Improving a minibinder against a Legionella phage envelope protein

Target, a phage envelope protein from Legionella (possibly one domain of it): MMPTKFLNRFFLILLFISTTLFAQGNEVQQQIKALCMDRYRAPGDFVQFTNKLMKLGIIRQTYDVTNDELAFYSKDSMLSHFPAAQLDKSIDKNSFIFGESLDLDILKNAIDKFDHNKLSVVAFHKEVARAGVVYVSVYLKQRKIYYLSQNGQFFLESY

Starting minibinder: MRERRGVEEAERIYESYLEAAARGRPESVYLMRAELEKALREAGGDAEEAIRRLEARLRRRRSEISPPLYYLARFHLLEARIILEED

The site consists mostly of strands, carrying target Arg60, Tyr73, Met78, Tyr135, Tyr139, Tyr146 and Phe154, with nearby loops and helices. The binder meets it with helices 2 and 4. All structures and binding outcomes here are model predictions, and experiments might show otherwise. Each variant is made from and compared with the current lead, initially the starting design. Mutations always refer to the binder.

1. R33F + E79Q: keep or toss, binding-wise? Prediction: Toss; binding worsens. In helix 2, Phe33 still touches target Arg60 but lacks the arginine's contact with target Tyr73 and hydrogen bond to Tyr135. In helix 4, Gln79 preserves hydrogen bonds to target Ser137 and Tyr139 but has no charge. Either mutation could be responsible.

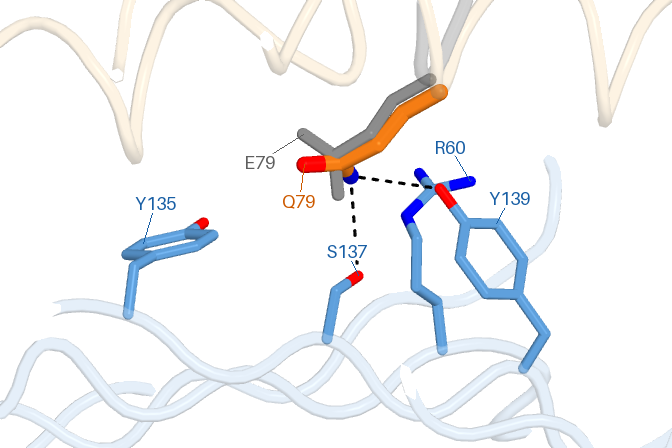
E79Q near target Arg60, Ser137 and Tyr139, with the old side chain gray, the new one orange and target residues blue. Dashes in these pictures mark polar contacts in a single prediction; the text counts only contacts that most of the models share.

2. Would dropping A34V + I83D mean missing a better binder? Prediction: Yes; it binds far better and becomes the current lead. In helix 2, the larger Val34 extends alanine's contact with target Tyr73 to Ser77 and Met78. In helix 4, Asp83 trades packing against target Tyr139 for a salt bridge with Arg60, while binder Ile82 picks up the tyrosine. Fuller packing and charge pairing may both help.

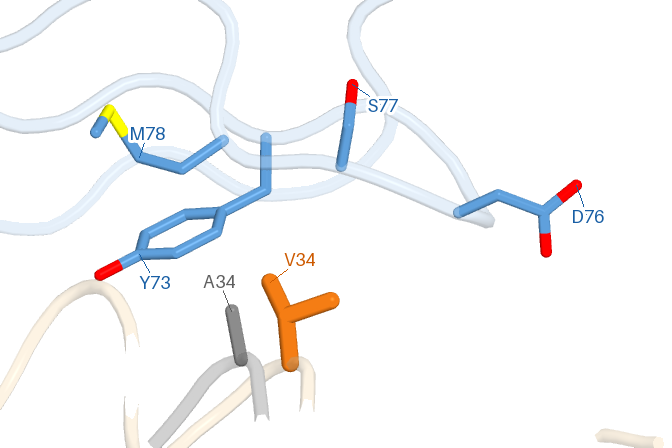
A34V with target Tyr73, Asp76, Ser77 and Met78.

3. Tell me whether Y30M + Y71S affects binding. Prediction: It seems to; binding weakens sharply. Binder Tyr30 lies against target Glu69, Ala71, Met78 and His81, whereas methionine only grazes Thr62, Asp64 and Tyr73. In helix 4, Ser71 replaces ring contacts with target Asn151 and Gly152 with backbone hydrogen bonds to Gln150 and Gly152. Lost packing at position 30 is a plausible cause, though it is not tested alone.

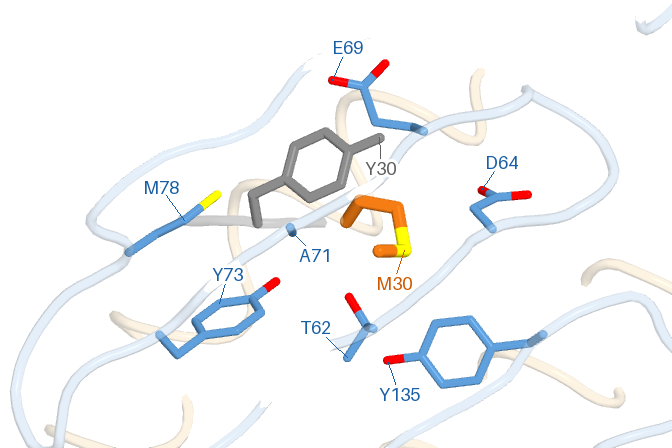
Y30M with target Asp64, Glu69, Tyr73 and Met78.

4. Keep or toss Y30W + R33E + K38I + E79K? Prediction: Toss; binding is much worse. The model cannot place this variant reliably, so its contacts are unknown. In the current lead, binder Lys38 touches target Asp76 and binder Glu79 pairs with target Arg60. Lys79 might repel that arginine, but any of the mutations could contribute.

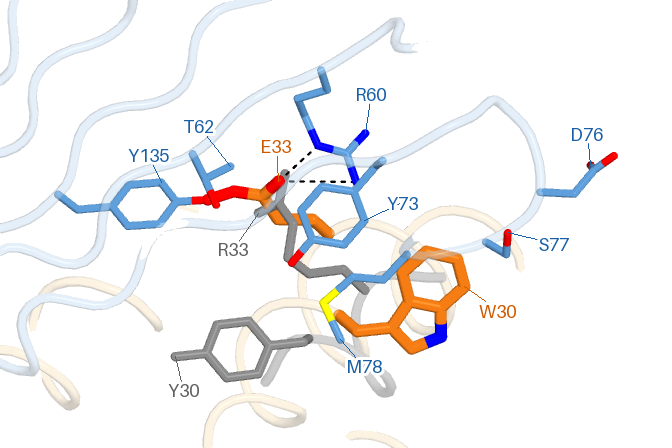
Y30W + R33E near target Arg60, Tyr73, Met78 and Tyr135.

5. Would leaving out D83F sacrifice a better binder? Prediction: No; binding declines. Phe83 gives up the salt bridge to target Arg60 without finding a lasting contact, and binder Arg33 slips off target Tyr73. An acid appears to suit this position better than a hydrophobic ring.

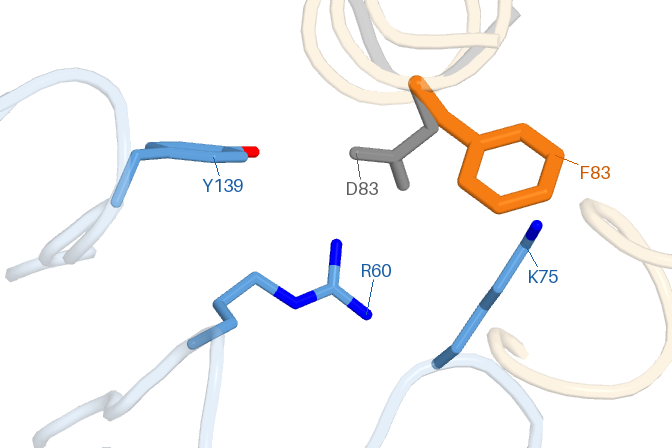
D83F with target Arg60, Lys75 and Tyr139.

6. Does P67K + L78D affect how the binder binds? Prediction: It seems to; binding falls steeply. In helix 4, Pro67 only brushes target Gln150, while lysine reaches Asn151. Asp78 loses leucine's contact with target Phe154, and binder Phe75 loses that ring too. A charge probably suits this hydrophobic patch poorly, though removing the proline may also matter.

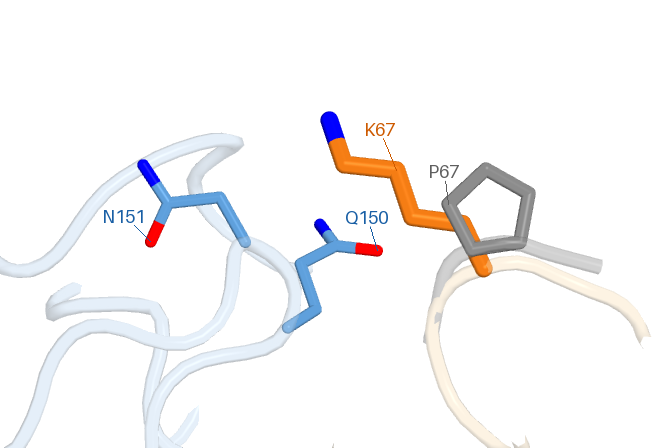
P67K with target Gln150 and Asn151.

7. R33Q + K38R + L72F + E79Y: keep or toss? Prediction: Toss; binding worsens greatly. No trustworthy arrangement of the complex emerges. The current lead's Leu72 rests on target Tyr135 and Leu148, and its Glu79 bonds to target Arg60, Tyr135 and Ser137. Bulky rings might disrupt both spots, but the cause is unresolved.

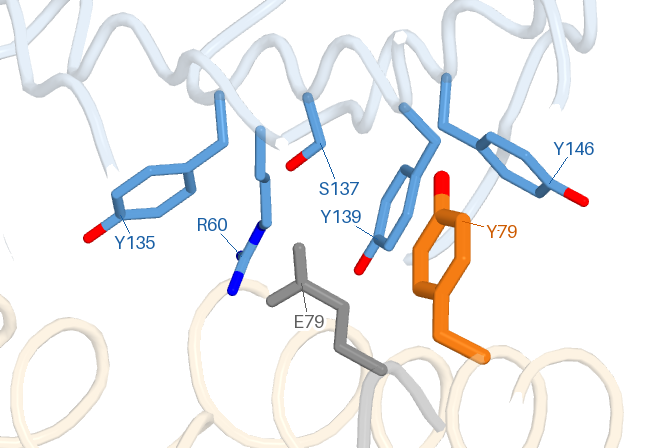
E79Y with target Arg60, Tyr135, Ser137 and Tyr139.

8. If I drop Y71F + E79K, do I miss a better binder? Prediction: No; binding declines severely. The binding mode is again uncertain. Phe71 merely removes a hydroxyl from the ring beside target Asn151 and Gly152, whereas Lys79 reverses the charge facing target Arg60. The reversal seems the likelier cause.

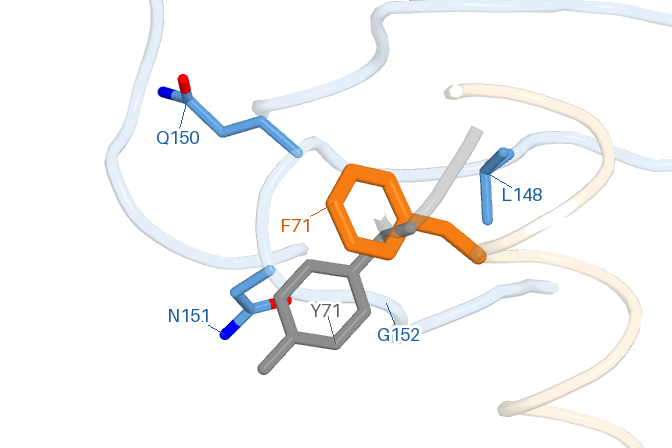
Y71F with target Gln150, Asn151 and Gly152.

9. Tell me whether P68F affects binding. Prediction: It seems to; binding is far weaker. Binder Pro68 touches target Gln150, but phenylalanine lies against Thr66 and Val134 instead. Binder Tyr30 loses target His81, and binder Glu79 loses its salt bridge to target Arg60, suggesting that the rigid ring shifts the whole binder.

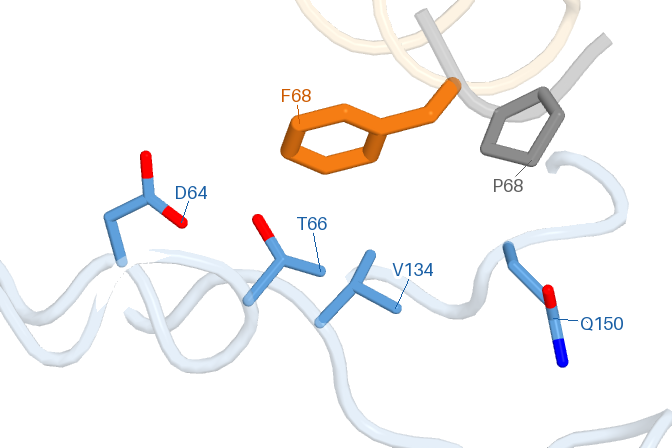
P68F with target Thr66, Val134 and Gln150.

10. E86K: keep or toss? Prediction: Toss; binding worsens. At the end of helix 4, Lys86 still touches target Gln142 but loses glutamate's hydrogen bond to it. The bridge from binder Glu79 to target Arg60 also disappears. This end of the helix seems to prefer negative charge.

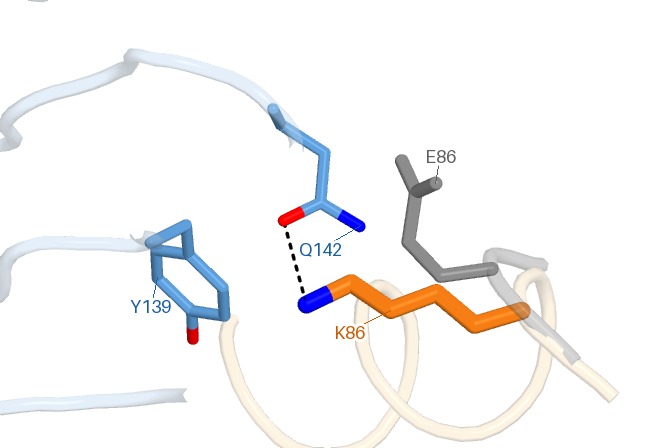
E86K with target Tyr139 and Gln142.

11. Would dropping Y71A mean missing a better binder? Prediction: Yes; it binds better and becomes the current lead. Ala71 touches target Gln150 in place of tyrosine's contacts with Asn151 and Gly152. A small side chain may sit more comfortably beside this loop. That would point to Y30M in variant 3, although serine need not behave like alanine.

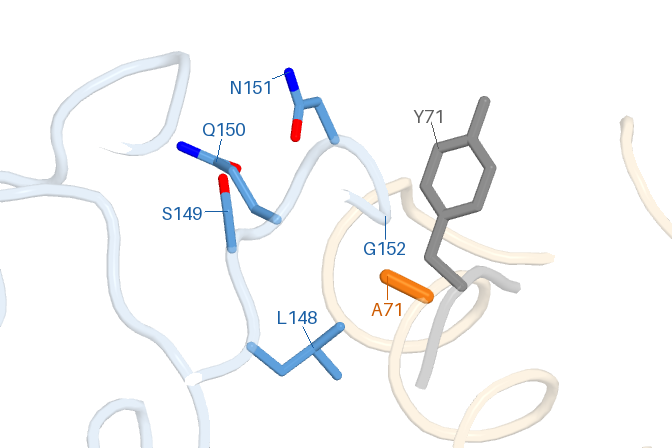
Y71A with target Gln150, Asn151 and Gly152.

12. Does E27H affect binding? Prediction: It seems to; binding weakens greatly. Neither side chain at this helix 2 position holds a steady target contact. Elsewhere, binder Arg33 loses a hydrogen bond to target Tyr73 and binder Val34 leaves target Asp76, while binder Asp83 regains its bridge to target Arg60. These shifts do not readily explain so large a loss.

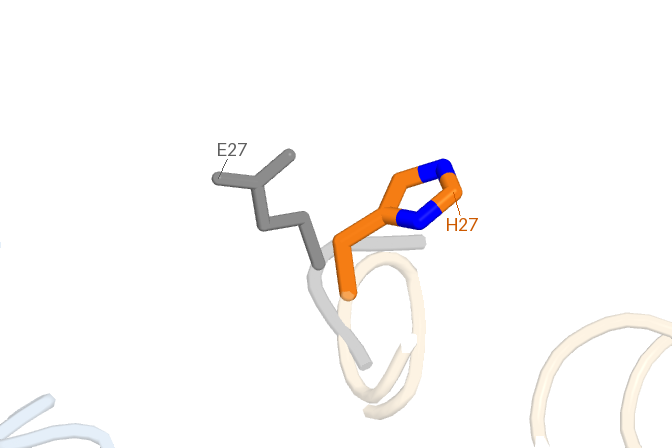
E27H, with no target residue close enough to be drawn.

13. R33K: keep or toss? Prediction: Either; binding is about the same, and the current lead stays. Binder Arg33 touches and hydrogen-bonds to both target Tyr73 and Tyr135. Lysine retains the Tyr73 packing and Tyr135 bond, apparently enough despite the positive target Arg60 nearby.

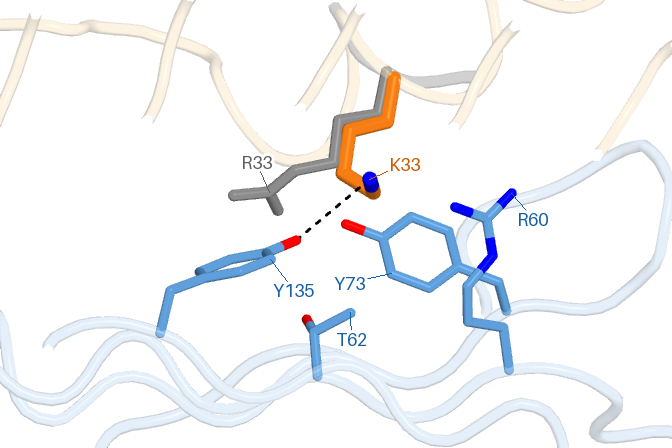
R33K with target Arg60, Tyr73 and Tyr135.

14. Would leaving out L31H + E37L + P68M + L78F sacrifice a better binder? Prediction: No; it binds about the same, so the current lead stays. His31 loses a faint contact with target Met78, and Leu37 forfeits a salt bridge to target Arg60, though binder Asp83 forms one. Flexible Met68 reaches target Thr66 and Val134 while keeping Gln150, and Phe78 adds target Tyr146 to its Phe154 contact. Gains and losses may cancel.

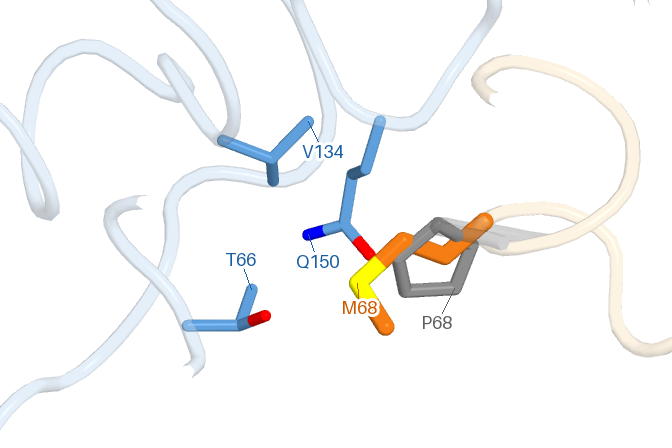
P68M with target Thr66, Val134 and Gln150.

15. Tell me whether R25D + P26L + R33K + L72I affects binding. Prediction: It seems to; binding improves, making this the current lead. Loop position 25 stays clear of the target, but Leu26 in helix 2 gains a contact with target Asn67. Lys33 keeps only its packing on target Tyr73, and Ile72, like leucine, touches target Tyr135. Binder Glu27 now hydrogen-bonds to target His81, and binder Leu31 settles on target Met78. R33K alone is neutral, so a better-seated helix 2 may explain the gain.

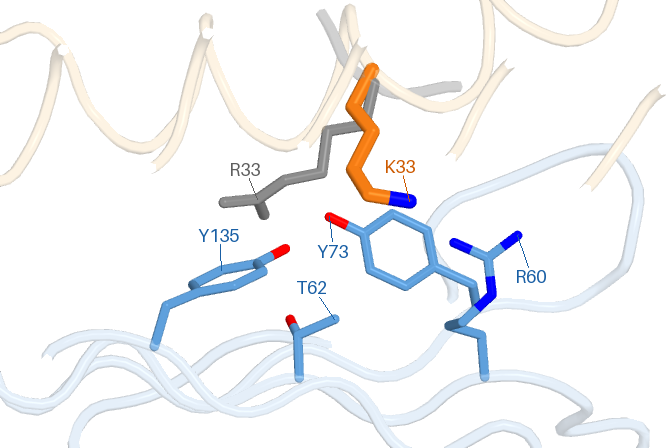
R33K with target Arg60, Thr62, Tyr73 and Tyr135.

16. E27A + L31F + K38R + F75L: keep or toss? Prediction: Toss; binding worsens. Ala27 loses the hydrogen bond to target His81, Phe31 retains target Met78, and Arg38 only skims target Asp76. In helix 4, Leu75 keeps target Tyr135 and Leu148 but misses Tyr146 and Phe154. New contacts, including binder Leu78 with target Leu148, apparently fail to compensate.

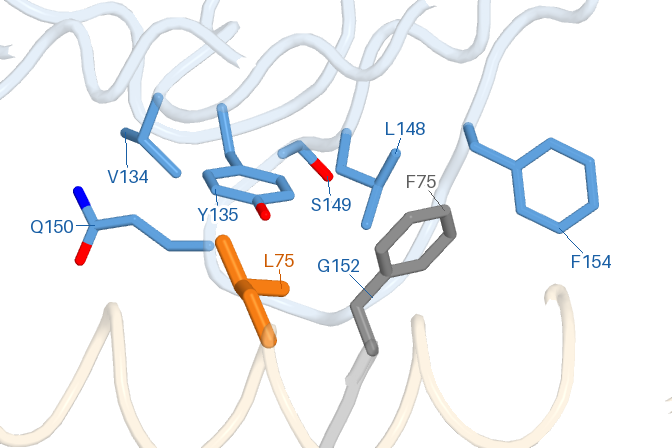
F75L with target Tyr135, Leu148 and Phe154.

The best design is variant 15, carrying R25D + P26L + R33K + A34V + Y71A + L72I + I83D. It is modelled with confidence and predicted to bind far better than the start.

Final sequence: MRERRGVEEAERIYESYLEAAARGDLESVYLMKVELEKALREAGGDAEEAIRRLEARLRRRRSEISPPLYAIARFHLLEARIDLEED

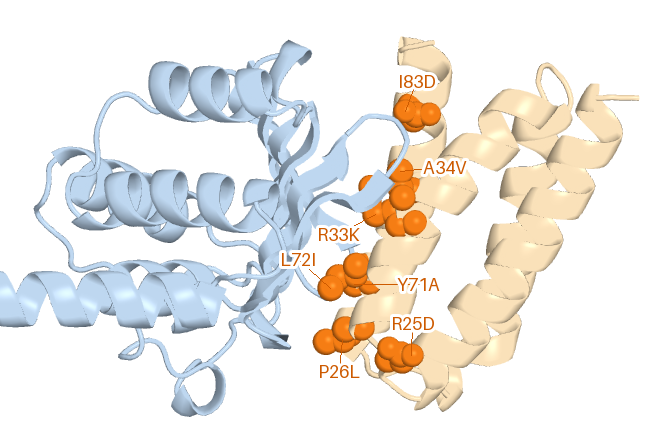
The final complex, with the target pale blue, the binder pale orange and side chains that differ from the start as orange spheres.

What does this target want? On binder helix 4, the predictions favor hydrophobic side chains at 72, 75, 78 and 82, covering target Tyr135, Tyr139, Tyr146, Leu148 and Phe154, with Phe75 at the center. They favor alanine over tyrosine at 71 and acids at 79, 83 and 86. Binder Glu79 pairs with target Arg60 and binder Glu86 with target Gln142, while binder Asp83 reaches the arginine only in some models.

On helix 2, they favor Leu26, Glu27, Tyr30, arginine or lysine at 33, and Val34 against target Tyr73. Several of these preferences rest on combined mutations. The clearest things to avoid are phenylalanine at 68 or 83, histidine at 27 and lysine at 86, each predicted to weaken binding on its own. Lysine at 79 and aspartate at 78 also look unfavorable, though neither is tested alone.